# Substitutions in a nanobody against a putative zinc protease

The target is the putative ATP-dependent zinc protease domain-containing protein of Candidatus Woesearchaeota.

Target sequence: MQIFNNFPTLYDKKRADIMKHTVIGLVENVKICRRTYKARIDTGAKRCSIDKTIARKLGLGPIIKTAKVKSVHGESERPVVKTTVTIKNRTFNATFNLADRKEMSYPVLIGRNVLKHGFLIDTMKQ

Starting nanobody (VHH), numbered sequentially along the chain: QVQLVESGGGLVQPGRSLRLSCAASGYTFEALYFAWYRQAPGKQRELVASINNVGRTNYADSVKGRFTISRDNGKNTVYLQMNSLKPEDTAVYYCNVDFQSYWGQGTQVTVSS

Predicted structure:
């Protein structure tokens, strides 16, 4: 019996590592509590954020802590909840701060606490 | 707009109990979250306990096992049962709903010998 090539090449390993990552754009549809929302993908944010009115509608909570958040409107303390979020068929149990996002482009923001889990961002995708 | 009336504070000896009440009126069917916060002199306000619209609770580590948050939707009231009180529990206690940014007067709890 002859054993053929039992070592993946370096090229094969690199392709496998790349295929572990999920490519996403600057805006993605995400599911939270079985509902779909458009979300801004934001590498500048440590934590996800969701509009407080939507959090109320979804019954998110309880509040597990408050966290200081720096934004273009200054520093504020925001309540933090934990919930599951699904992006590109991958599901994460993540923390979200609650904020008034009525004047923002999207009701949900996905931050680094989720993006660190094997995402590559293609700025040409929208 | 939800209106909140806090009561039940007072001066007690260590080891004793108090029950704080927060009566809500107005649009309480829209309220998702009630929370108790406290602020001692010279310290930052801290979350003590929280409860969501389906009764799930969270507690600060310093009060777990001693404090219990509950809500009675029929009376539109949220409670904080505080057992085994310690001097470090001395603070003004505030009830908050749905992340409102302003704070009322609160209710003083003083635990001293």
């Amino acid at each position: 019996m002859q054993i053929f090539n039992n070592f993946p090449t370096l090229y094969d390993k690199k392709r496998a590592d790349i295929m572990k990552h999920t490519v996403i754009g600057l805006v993605e549809n995400v599911k939270i509590c079985r509902r779909t929302y458009k979300a801004r993908i934001d590498t500048g944010a440590k934590r996800c954020s969701i509009d407080k009115t939507i959090a109320r509608k979804l019954g998110l909570g309880p509040i597990i802590k408050t966290a200081k958040v720096k934004s273009v409107h200054g520093e504020s303390e925001r309540p933090v909840v934990k919930t599951t979020v699904t992006i590109k068929n991958r599901t994460f149990n993540a923390t979200f701060n609650l904020a008034d996002r009525k004047e923002m482009s999207y009701p949900v923001l996905i931050g680094r606490n989720v993006l660190k889990h094997g995402f590559l961002i293609d700025t040409m995708k929208q | 707009q939800v209106q909140l009336v806090e009561s039940g504070g007072g001066l007690v000896q260590p080891g004793r109990s108090l029950r704080l009440s927060c009566a809500a009126s107005g649009y309480t069917f829209e309220a998702l979250y009630f929370a108790w916060y406290r602020q001692a002199p010279g310290k930052q306000r801290e979350l003590v306990a929280s409860i969501n619209n389906v009764g799930r609770t969270n507690y600060a580590d310093s009060v777990k096992g001693r404090f219990t948050i509950s809500r009675d939707n029929g009376k539109n009231t949220v409670y904080l049962q505080m057992n085994s009180l310690k001097p470090e529990d001395t603070a003004v206690y505030y009830c908050n709903v749905d992340f409102q940014s302003y704070w009322g007067q609160g209710t003083q709890v003083t635990v001293s010998s």

All structures and binding outcomes here are computed, and none has been tested experimentally.

## CDR contacts around target residues 52–64

E30A+Y33N is predicted to weaken binding greatly relative to the starting design, which is the template until a mutant improves on it. In CDR1, E30 only grazes target R56, whereas Y33 hydrogen-bonds to the backbone of target A55 and L60 and lies against L60, I63 and L98. The mutant cannot be placed reliably. Loss of the ring is a plausible cause, though neither substitution is tested alone.

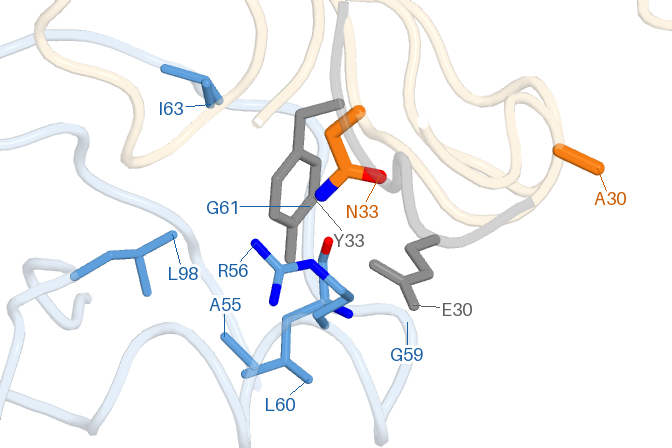
E30A+Y33N is overlaid on the template pose, with old side chains gray, new ones orange and target residues, including A55, R56, L60 and I63, blue. Throughout, dashed lines are the polar contacts of just the one model drawn; only those that persist from model to model count as bonds in the text.

The N58T mutant is predicted to bind far less avidly than the template. In CDR2, N58 rests on target P62 and I64 and hydrogen-bonds to the I63 backbone. Threonine, which branches close to the main chain, may fit this surface poorly, and no dependable pose emerges.

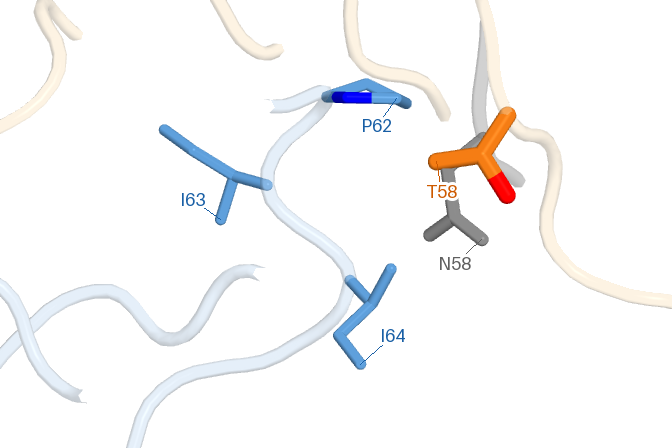
N58T is shown beside target P62, I63 and I64.

In the model, N53S performs far worse than the template, leaving its placement uncertain. N53 in CDR2 only brushes target G59, so its contacts do not explain the loss.

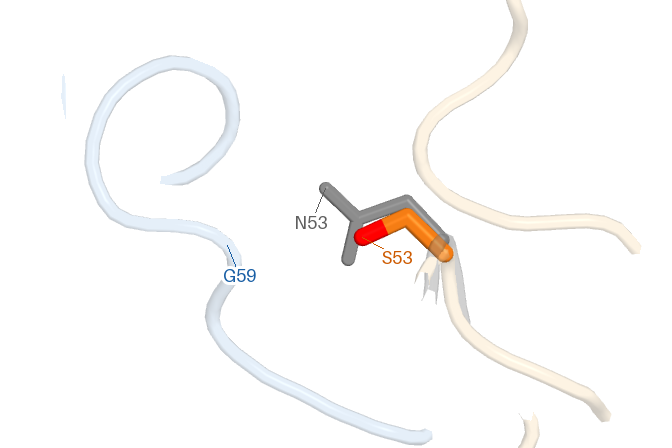
N53S is overlaid on the template pose near target G59.

E30D+N58Q makes the predicted interaction much weaker. Both substitutions keep the functional group but alter its reach, shortening the acid near target R56 and lengthening the amide that bonds to the target I63 backbone. A misplaced amide could be responsible, but the pose is unreliable and the two effects cannot be separated.

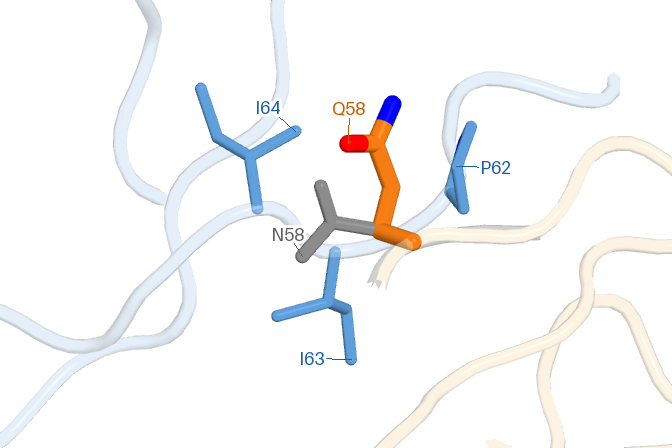
N58Q is overlaid on the template pose beside target P62, I63 and I64.

For E30S+F99S, the model expects binding to fall steeply. Binder E30 makes only a marginal contact, while F99 in CDR3 sits against target K52, I63, P79 and L98. A small polar serine probably covers this largely nonpolar patch poorly, although E30S may contribute. No convincing complex forms.

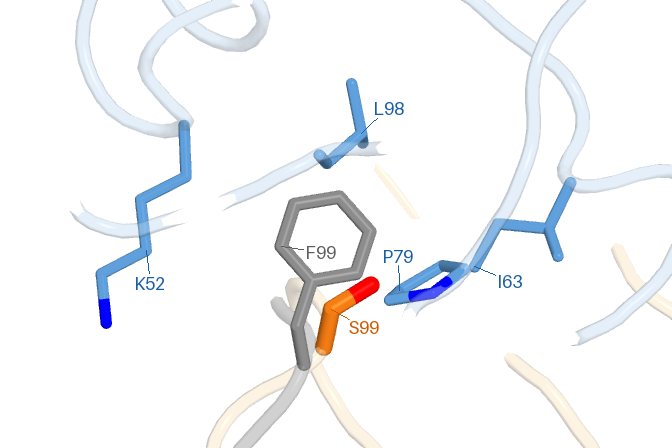
F99S is overlaid on the template pose among target K52, I63, P79 and L98.

With L32I, predicted binding stays about the same, and the template keeps leucine. L32 in CDR1 leans on target R56, whereas isoleucine has no persistent target contact, suggesting that this packing contributes little here.

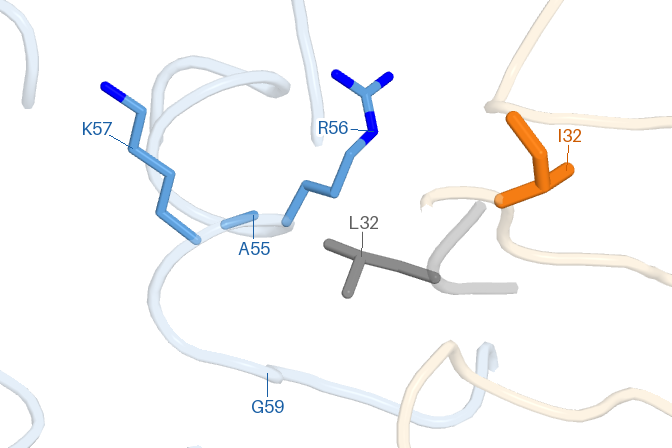
L32I is shown near target A55, R56 and K57.

S50E+R56M is expected to weaken binding severely. In CDR2, S50 touches target I63 and hydrogen-bonds to its backbone, while binder R56 lies on target P62. Glutamate may crowd a close contact, and methionine removes a charged hydrogen-bond donor. Either could explain why the mutant finds no reliable orientation.

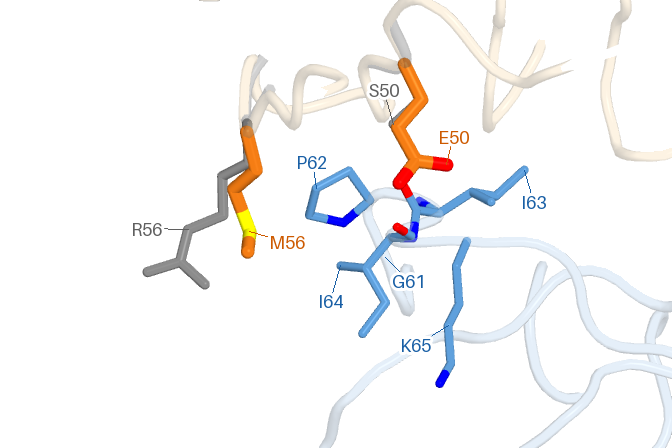
S50E+R56M is overlaid on the template pose along target G61 to K65.

The N52S mutant is predicted to bind about as well as the template and is not adopted. N52 in CDR2 hydrogen-bonds to the target G61 backbone and contacts G61 and P62. Serine keeps only the G61 packing, so that hydrogen bond appears dispensable.

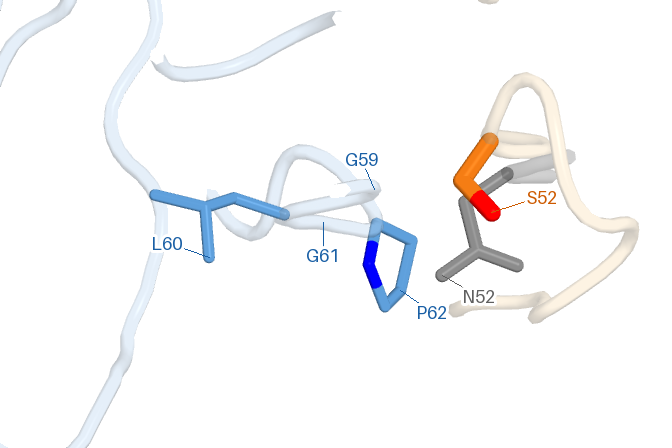
N52S is shown beside target G61 and P62.

## CDR1, CDR3 and the surface around target I63 and P79

In the model, Y33F+F99L performs better than the template and replaces it. Lacking the hydroxyl, F33 loses the hydrogen bonds to the target backbone but still lies against L60, I63 and L98, and now A55. L99 gives up target K52, I63 and L98, keeps P79 and gains R78. Both side chains are hydrophobic and may share the surface more comfortably, but neither can be credited alone.

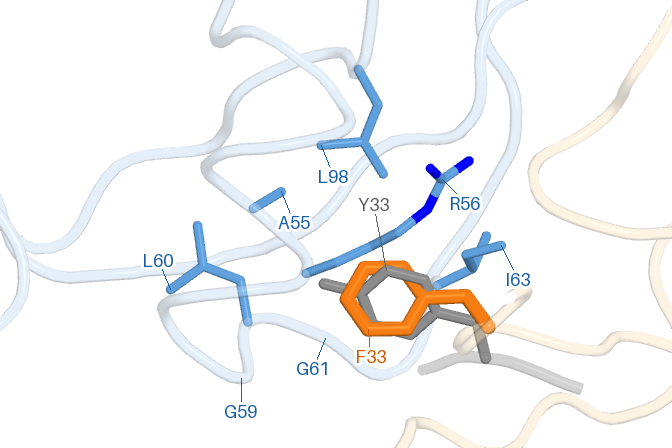
Y33F is shown against target A55, L60, I63 and L98.

Relative to this new template, N52A makes the computed interaction far weaker. N52 now hydrogen-bonds to the target L60 backbone and touches G61 and P62; the alanine mutant has no trustworthy pose. Since the earlier template tolerates serine, a small polar group may be what suits this target loop.

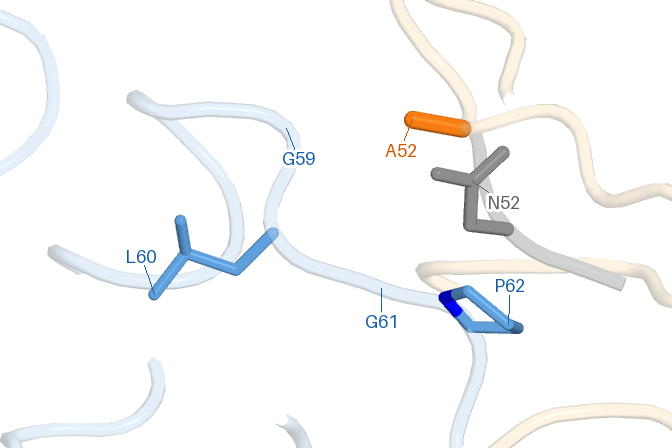
N52A is shown beside target L60, G61 and P62.

For D98N, the model expects binding to drop sharply. D98 in CDR3 forms a salt bridge with R56 of the target helix. Asparagine is similar in size but neutral, and the mutant cannot be positioned with confidence, which points to the lost charge.

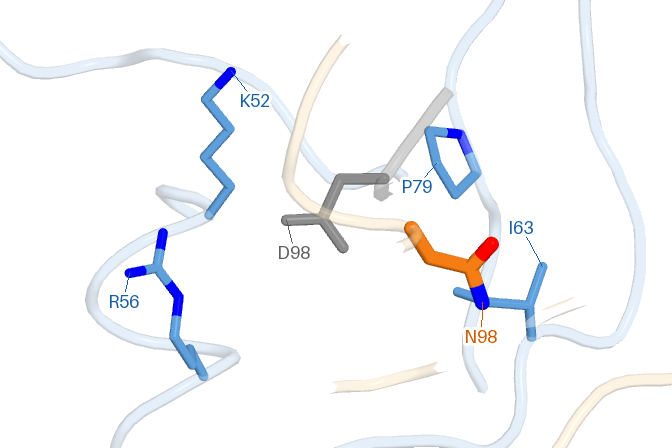
D98N is shown near target K52 and R56.

## CDR2 along target residues 59–64

With N58W, predicted binding goes up, and the mutant becomes the template. Before the substitution, N58 contacts target P62 and I64 but no longer bonds to the I63 backbone. Tryptophan meets the same nonpolar residues, and its broad ring probably covers them more fully.

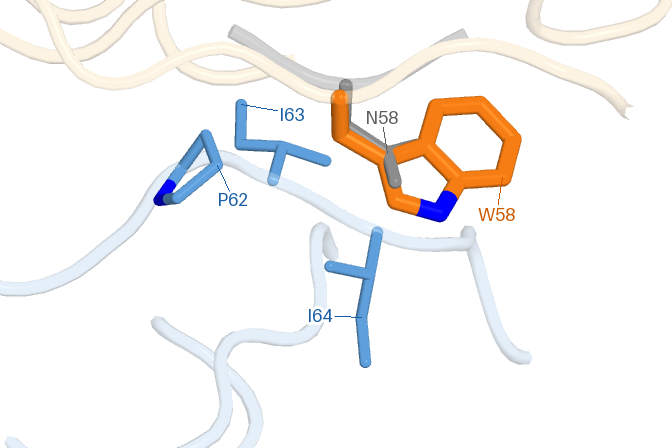
N58W is shown against target P62, I63 and I64.

W58V is predicted to weaken binding greatly. It removes the ring lying on target P62 and I64 and leaves the pose unresolved. Together with N58T, this suggests that short, β-branched side chains suit the position poorly.

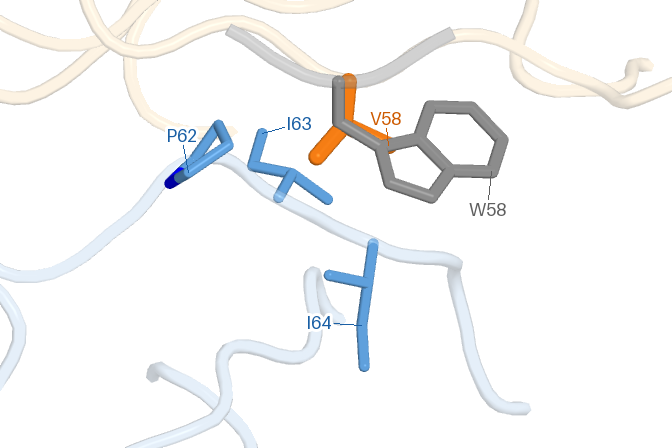
W58V is shown beside target P62, I63 and I64.

The I51L mutant is expected to bind far less avidly than the template. Either residue only skims target P62, yet in the mutant, binder L99 loses its contacts with target T66, E77 and R78. The effect may be indirect, with the altered side-chain shape changing how the nanobody sits.

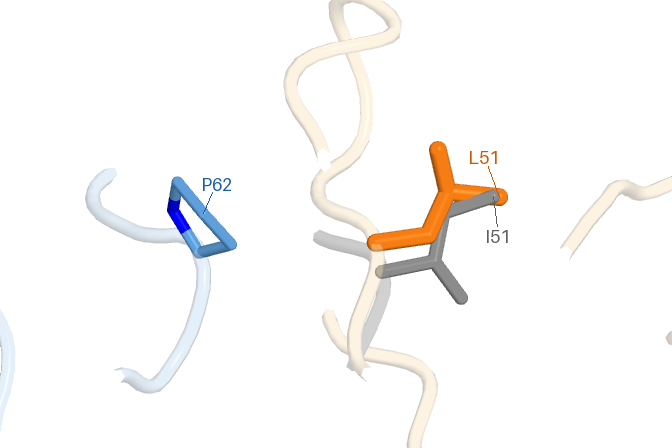
I51L is shown near target P62.

In the model, W58Y+L99T performs worse than the template. Tyrosine preserves the contacts with target P62 and I64, but T99 trades leucine's packing against target T66, E77, R78 and P79 for glancing contact with K52 and R56. Framework L47 also loses target K65. The contacts implicate the smaller, more polar threonine, without excluding a cost from W58Y.

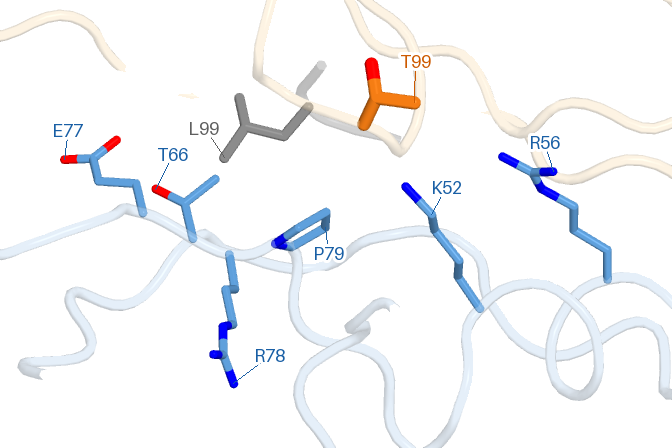
L99T is shown with target T66, E77, R78 and P79.

S50T makes the predicted interaction stronger and is carried forward. Like serine, threonine touches target I63 and hydrogen-bonds to its backbone. Elsewhere, binder L32, F33 and N53 gain contacts with target A55, P79 and R56, respectively, while F33 leaves target R56, L60 and L98. The added methyl group seems to reseat the interface while preserving the hydrogen bond.

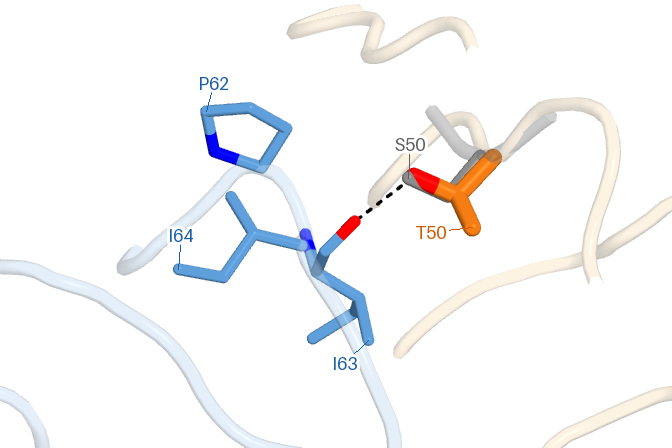
S50T is shown beside target P62, I63 and I64.

For binder R56I, the model expects binding to fall steeply. The arginine hydrogen-bonds to the target G59 backbone and lies along G61 and P62. Isoleucine retains that packing but cannot supply the bond, and binder T50 stops packing against target I63. Nonpolar contact alone appears insufficient here.

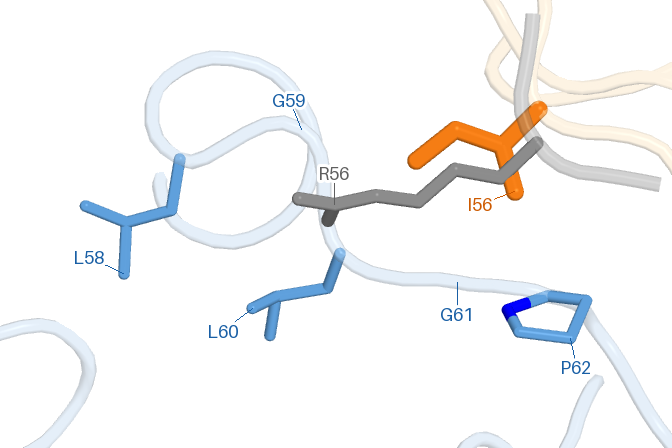
Binder R56I is shown beside target G59, G61 and P62.

With binder R56N, predicted binding goes down, though less than with isoleucine, and the template keeps arginine. Asparagine contacts only target P62, losing G61 and the bond to G59. It is polar but probably too short to reach that backbone.

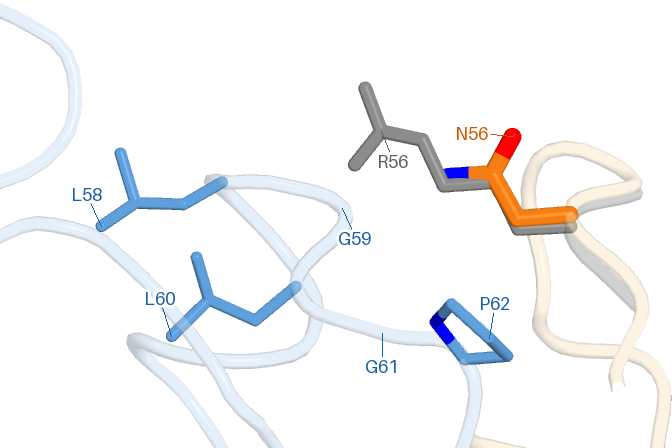
Binder R56N is shown beside target G59, G61 and P62.

## The interface as a whole

The best design carries Y33F+S50T+N58W+F99L. It is predicted to bind far better than the starting nanobody, and its interface is modeled with confidence.

Final sequence: QVQLVESGGGLVQPGRSLRLSCAASGYTFEALFFAWYRQAPGKQRELVATINNVGRTWYADSVKGRFTISRDNGKNTVYLQMNSLKPEDTAVYYCNVDLQSYWGQGTQVTVSS

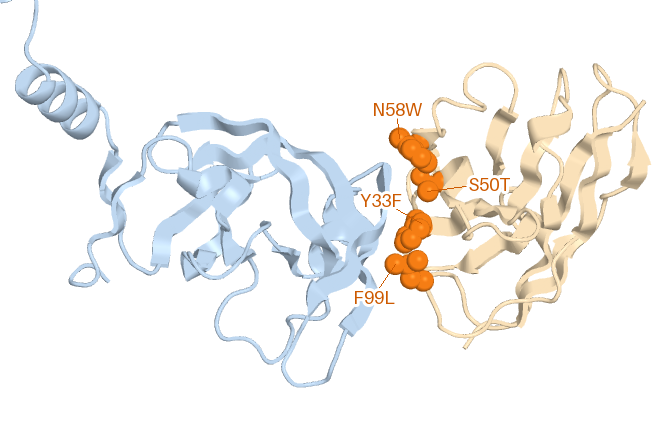
The final complex shows the target in pale blue, the binder in pale orange and the substituted side chains as orange spheres.

The predictions favor hydrophobic side chains at three binder positions: an aromatic ring at 33 against target I63 and P79, tryptophan at 58 over target P62 and I64, and leucine at 99 against target T66 and E77 to P79. The support for F33 and L99 comes from their joint substitution.

They also favor polar CDR2 side chains that reach the target backbone: T50 to I63, N52 to G59 and L60, N53 to R56, and binder R56 to G59. Target R56 also hydrogen-bonds to the main chain of binder residues 29–31. An acid at binder position 98 appears worth keeping, although its salt bridge is not among the final contacts.

The predictions disfavor short, β-branched residues at 58, alanine at 52, serine at 53, leucine at 51, and isoleucine or asparagine at 56. Small polar residues at 33 and 99 also fare poorly, though they are tested only alongside other substitutions.